# Designing a minibinder against a bacterial Hsp90 activator homologue

The target is the bacterial Activator of Hsp90 ATPase homologue 1/2-like C-terminal domain-containing protein.

Target sequence: MAAFRTTRWLPAPPAAVFAAIREPERLARWWGPAGFTNTFHVFDFREGGAWDHTMHGPDGKAYANQAVFLEIVPDRRMRLKHTCPPPFELTLDLAPEGTGTRLAWAQVFEDAAFAESARAFLEKANGENLDRLAAEVAAGLP

Starting binder: SEKEAIKKFLKIQIEILKSGKSKDKANFIRMIMGYIVDTAEKVNDEEAKELLKELEERLEEIEKQ

Predicted starting complex, target first:
């Protein structure tokens, strides 16, 4: 099974968490594992919209990335298809929990054998990505 | 063991990168390269160091195409 699932509680209401996903300047700051930065070329944040960006690694190299947004439910869900290799779907679900938000991260790879071979590294990278999201959300609070 | 796990992983990635249309796989490996290097260096194993060097060379060859 090439599914990668985790959750994170964030001390902000769903609308505040979703704003960090919806706003391109914010998304560009937290997207990717530690040390990565982003340049957005196309960011059409709607169902069927394209997301074309370049990720800049801590190694100094640039990686073209392409995705399509499959489902956007304001303050509740963003689902995308990563269309460049490796292809995967990612779903971020937001649910109110107490005074904050329970975020569910669900990533599913098409190439299960490839993803399983790198599982430990992918889980570490996803954890770092969520740490960066948490930091971005915290920085946006009054 | 941690040494055997990282060496097995490196051998698998090197073999994958020898096959056909490998540029897309190379891009993904580059995105997690920091974790791979950190893990391989921490085990302080000569074969792991050689495999890491070979992986880097394979990536560079693909990226020049």
């Amino acid at each position: 099974m090439a599914a990668f699932r985790t959750t994170r509680w964030l001390p902000a209401p769903p609308a505040a968490v979703f704003a960090a996903i919806r706003e391109p300047e914010r998304l560009a700051r937290w997207w990717g594992p530690a040390g990565f930065t982003n340049t957005f070329h196309v960011f059409d944040f709607r169902e069927g919209g394209a997301w074309d960006h370049t990720m800049h690694g801590p190694d100094g190299k640039a990686y073209a990335n392409q995705a399509v947004f499959l489902e956007i439910v304001p303050d509740r869900r963003m689902r995308l298809k990563h269309t460049c290799p490796p292809p995967f779907e990612l779903t971020l679900d937001l649910a109110p929990e107490g005074t904050g938000t329970r975020l569910a991260w669900a990533q599913v790879f098409e190439d299960a054998a490839f993803a399983e071979s790198a599982r430990a590294f992918l889980e570490k990278a996803n954890g770092e990505n969520l740490d960066r999201l948490a930091a971005e959300v915290a920085a946006g609070l009054p | 063991s941690e040494k055997e796990a990282i060496k097995k992983f490196l051998k698998i990635q090197i073999e994958i990168l020898k096959s056909g249309k490998s540029k897309d796989k190379a891009n993904f490996i580059r995105m997690i390269m920091g974790y791979i290097v950190d893990t391989a260096e921490k085990v302080n194993d000569e074969e792991a160091k050689e495999l890491l060097k070979e992986l880097e060379e394979r990536l560079e060859e693909i990226e020049k195409q």

All structures and binding effects here are computed, not measured.

## F9E

Q: What's the verdict on F9E, in the binder's first helix?

A: Unfavourable, with weaker predicted binding, so the starting design stays. F9 rests against the target's S117, A118 and F121. With glutamate, the complex cannot be modelled confidently. A charged side chain probably suits this largely nonpolar patch poorly.

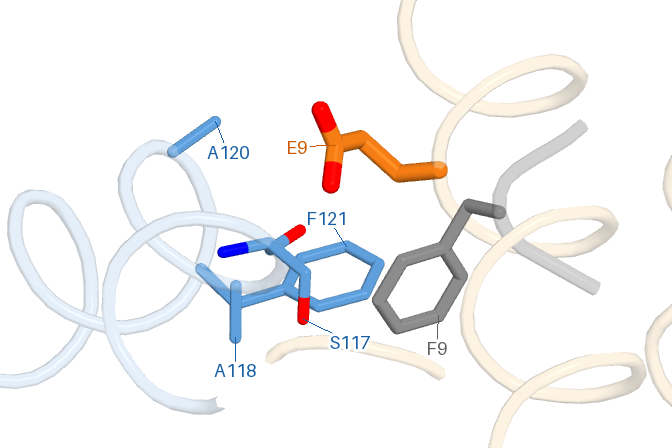
F9E beside target S117, A118 and F121, with the old side chain gray, the new one orange and target residues blue. In every panel, a dashed line is a polar contact in that particular model; only those that persist from model to model count as bonds in the text.

## D24G

Q: Is predicted binding worse or better with D24G, early in the binder's second helix?

A: Better, and this becomes the best design so far. D24 lies against the target's P85, whereas glycine only grazes P85 and P86. The gain may come from removing a charge that has no partner on these prolines.

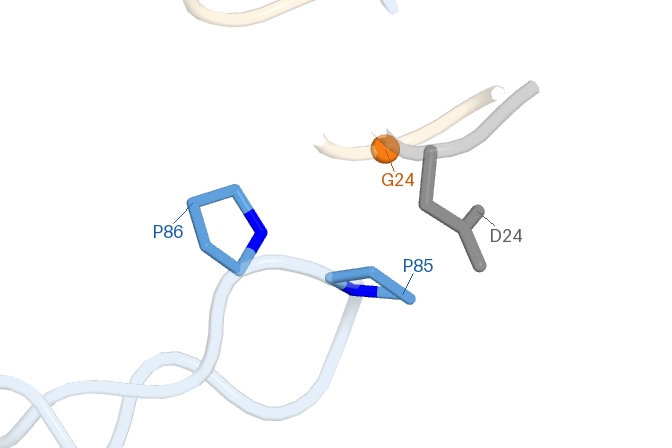
D24G near target P85 and P86.

## I6L, K25Y and G34A

Q: Should a candidate with I6L, K25Y and G34A bind worse than the best design so far?

A: No, it is predicted to bind better, and all three substitutions carry forward. In the second helix, K25 forms a salt bridge with the target's D111 and touches F114. Tyrosine keeps both partners, now hydrogen-bonding to D111, and also reaches P85 and P86.

In the first helix, L6 only brushes target F121, where I6 sat more snugly. Position 34 has no lasting contact either way. Target F114 also gains the binder's Q13 and loses its I29. This candidate alone cannot apportion the credit.

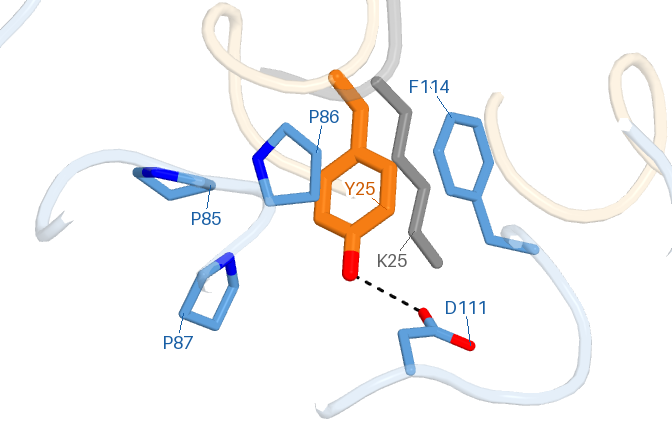
K25Y among target P85, P86, D111 and F114.

## I12V, Y25A and E63W

Q: What's the verdict on I12V, Y25A and E63W together?

A: Very unfavourable: predicted binding is far weaker, and none is kept. Beforehand, I12 in the first helix touches the target's S117, Y25 spans its prolines, D111 and F114, and E63 in the third helix pairs with its K61. No reliable binding arrangement emerges afterwards. Lost bulk or lost charge could each contribute.

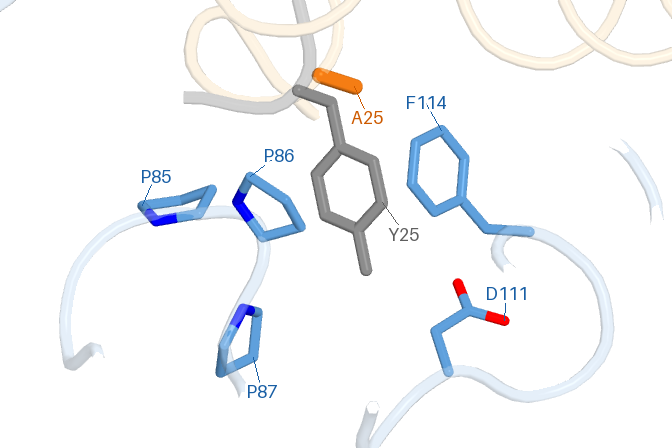
Y25A beside target P85, P86, D111 and F114.

## I16V

Q: Is predicted binding worse or better with I16V, in the binder's first helix?

A: Neither; it is about unchanged, and I16 stays. The shorter valine loses isoleucine's contact with target F114. The binder's Y25 also stops packing against D111, though its hydrogen bond remains. Neither lost contact appears essential.

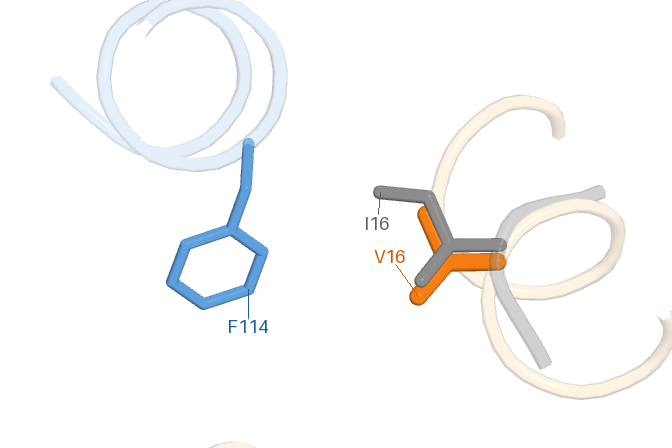
I16V near target F114.

## Y25K

Q: Should restoring lysine with Y25K give weaker binding than the best design so far?

A: Yes, the prediction is worse, so tyrosine stays. Lysine regains the salt bridge with target D111 and still touches F114, but leaves P85 and P86. Aromatic rings stack well on prolines, and the charge pair apparently cannot compensate. This reversal suggests K25Y contributed to the earlier gain.

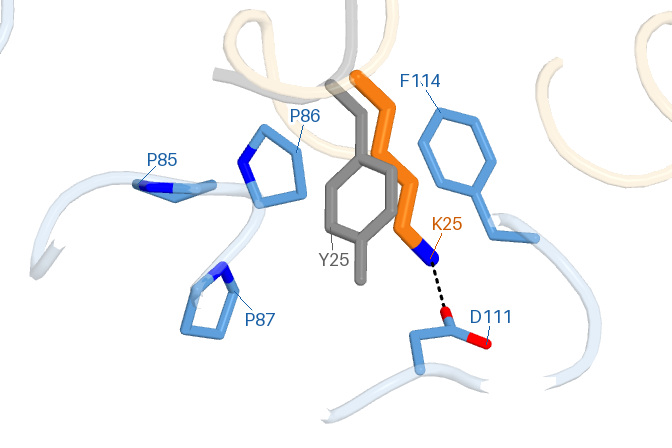
Y25K with target P85, P86, D111 and F114.

## F28W

Q: What's the verdict on F28W, in the binder's second helix?

A: Unfavourable, with weaker predicted binding, so F28 remains. It nestles among the target's P86, F109, F114 and L122. Tryptophan trades F109 for A118, while binder Y35 loses target P33 and binder E63 loses its salt bridge to K61. The larger ring may fit this pocket only by shifting the binder.

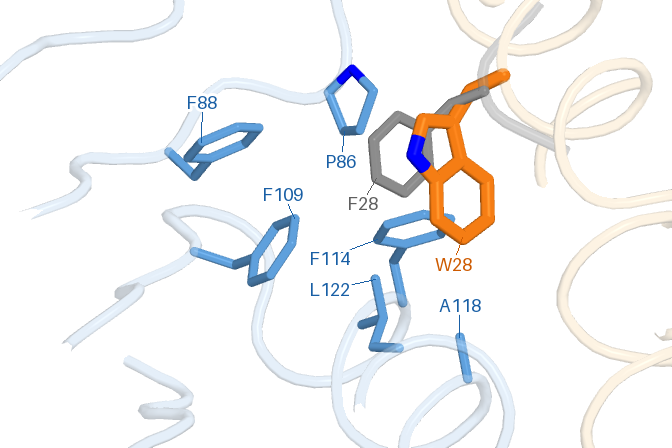
F28W among target P86, F109, F114, A118 and L122.

## Y25F

Q: Is predicted binding worse or better with Y25F?

A: Worse, and the candidate is set aside. Phenylalanine still covers the target's P85, P86 and F114, but without the hydroxyl it loses D111 and the hydrogen bond. The ring alone seems insufficient.

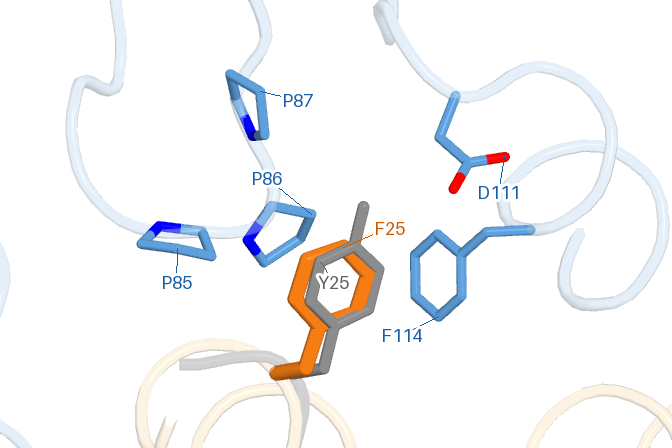
Y25F against target P85, P86, D111 and F114.

## E2K, L10I and Y25K

Q: Should combining E2K, L10I and Y25K weaken binding?

A: Yes, predicted binding is far worse, and all three are dropped. Lysine again pairs with target D111 and abandons the prolines, and binder Q13 loses target F114. First-helix positions 2 and 10 have no lasting target contact before or after. The fall exceeds that of Y25K alone, so one or both may add an indirect cost.

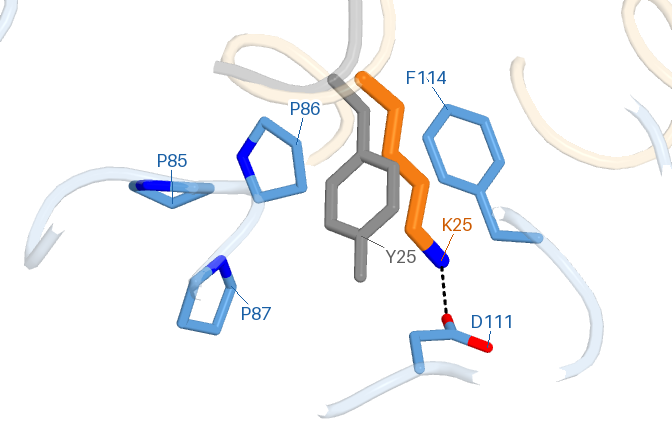
Y25K near target P85, P86, D111 and F114.

## I12V, Y25L and A26V

Q: What's the verdict on I12V, Y25L and A26V together?

A: Very unfavourable, with much weaker computed binding, so none carries forward. V12 keeps its contact with target S117, and position 26 stays clear of the target. Leucine retains only F114 among tyrosine's partners, and binder F28 loses target F109. Y25L is a plausible cause, but is not isolated here.

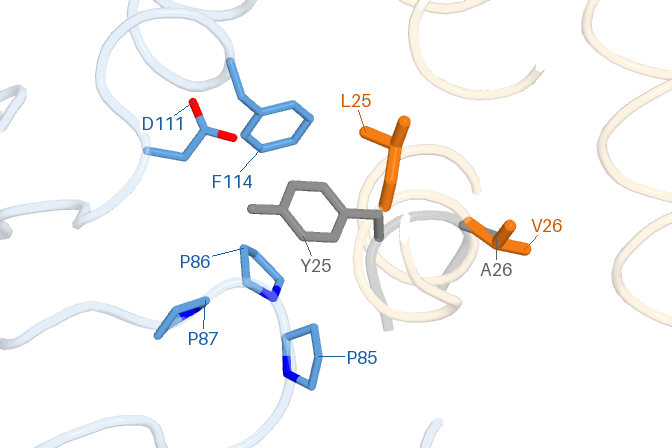
Y25L and A26V near target P85, P86, D111 and F114.

## Y35E

Q: Is predicted binding worse or better with Y35E, further along the binder's second helix?

A: Worse, so Y35 stays. It touches the target's P33, F121, K124 and A125 and hydrogen-bonds to E128. Glutamate keeps F121 and forms a salt bridge with K124, but loses the rest. A new charge pair again seems a poor exchange for tyrosine's broad coverage.

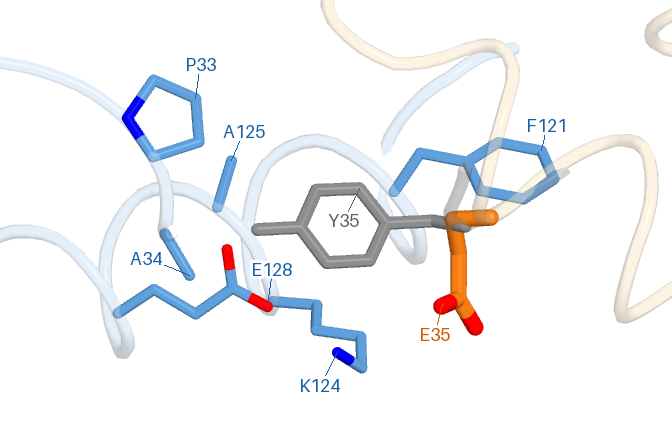
Y35E among target P33, F121, K124, A125 and E128.

## Q13N

Q: Should Q13N, in the binder's first helix, bind worse than the best design so far?

A: No, it is expected to bind better, and it is adopted. Both amides touch the target's F114 and hydrogen-bond to S117, so the contacts do not explain the gain. The shorter asparagine may give up less flexibility on binding.

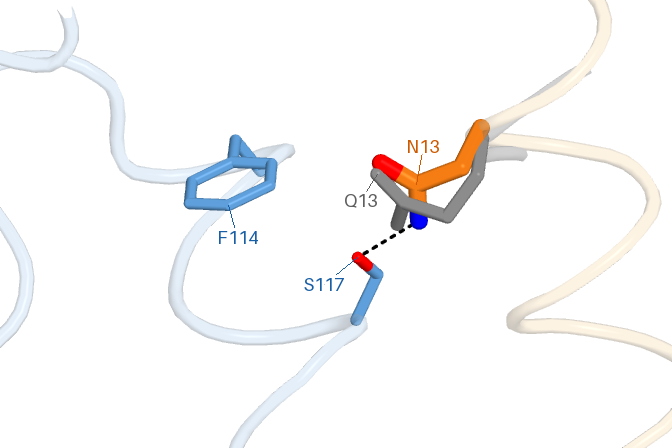
Q13N beside target F114 and S117.

## I16S

Q: What's the verdict on I16S?

A: Favourable: predicted binding improves, making this the best design so far. Serine gives up isoleucine's contact with target F114 and makes no lasting replacement. Valine loses the same contact without a gain, so that loss is no explanation. A small polar residue may simply suit this spot.

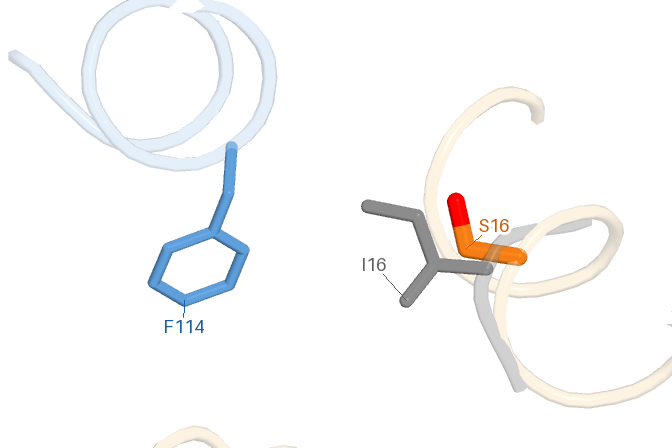
I16S near target F114.

## Y25Q

Q: Is predicted binding worse or better with Y25Q?

A: Far worse, and tyrosine is retained. Glutamine touches only the target's F114, losing both the prolines and D111. Phenylalanine and lysine each preserve one of those features, which may be why their single substitutions cost less.

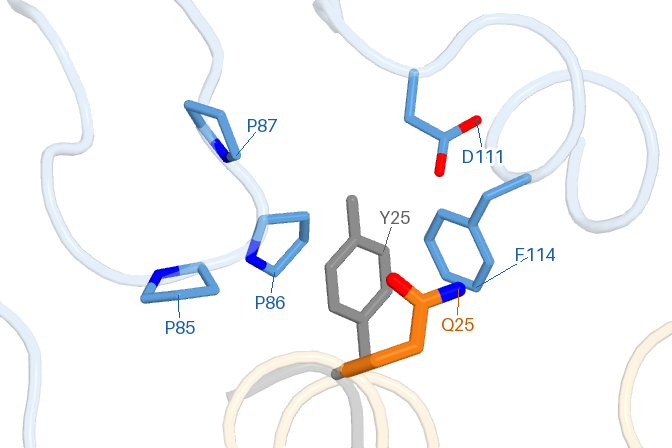
Y25Q beside target P85, P86, D111 and F114.

## I12H, A40V and E41K

Q: Should a candidate with I12H, A40V and E41K bind worse?

A: No, the prediction is about the same, and it is not adopted. Histidine keeps isoleucine's contact with target S117 and adds A113. Second-helix positions 40 and 41 stay off the target throughout. These sites look tolerant, although opposing effects could cancel.

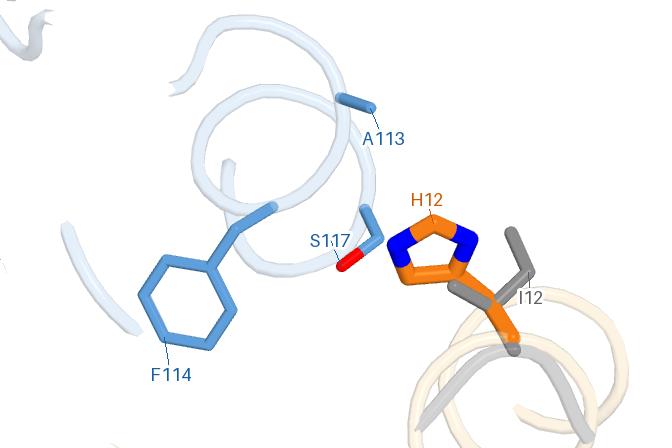
I12H beside target A113 and S117.

## K8F

Q: What's the verdict on K8F, in the binder's first helix?

A: Neutral. Predicted binding is essentially unchanged, so K8 stays. Lysine has no lasting target contact, while phenylalanine reaches S117. A small polar residue probably offers the ring little surface to bury.

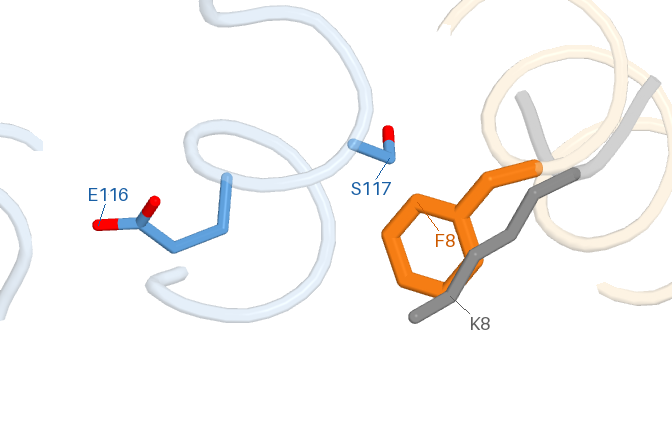
K8F near target E116 and S117.

## R30K

Q: Is predicted binding worse or better with R30K, in the binder's second helix?

A: Neither; it is about the same, and R30 remains. Both side chains lie against the target's Y63 and put a positive charge near its K61, so any repulsion presumably persists.

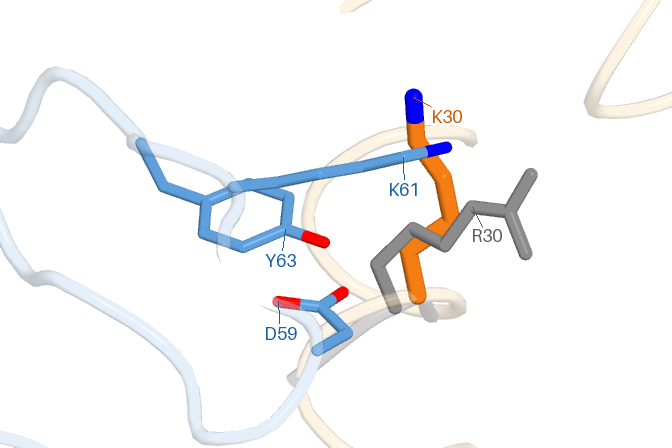
R30K near target K61 and Y63.

## What the target wants

The overall best design carries I6L, Q13N, I16S, D24G, K25Y and G34A. It is predicted to bind far better than the starting design, with a confidently modelled interface.

Final binder: SEKEALKKFLKINIESLKSGKSKGYANFIRMIMAYIVDTAEKVNDEEAKELLKELEERLEEIEKQ

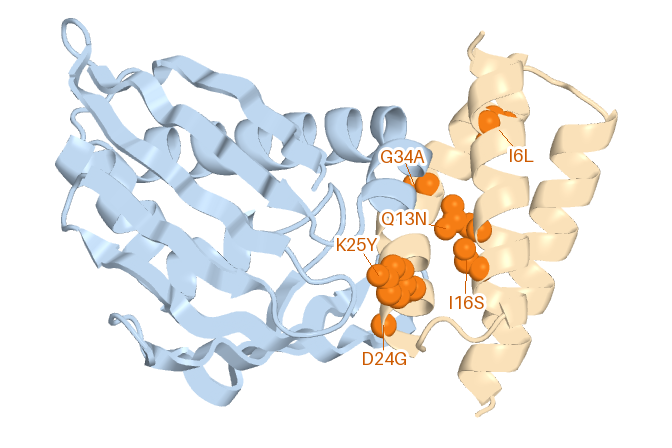
The final complex, with the target pale blue, the binder pale orange and side chains that differ from the start as orange spheres.

The predictions favor aromatic anchors on the binder. Position 25 prefers tyrosine, whose ring meets target P85, P86 and F114 while its hydroxyl reaches D111. Position 28 prefers phenylalanine in the pocket by target F109 and L122. F9 and Y35 both contact target F121, and Y35 also hydrogen-bonds to E128. Binder M31, I32 and I36 add nonpolar packing, though none was varied.

Around these anchors, the predictions favor smaller residues: asparagine at 13, bonded to target S117, serine at 16 and glycine at 24. They disfavor glutamate at 9 or 35, tryptophan at 28, and every replacement tried for Y25, even lysine with its salt bridge. Extra contacts from binder positions 8 and 12 bring no evident predicted gain.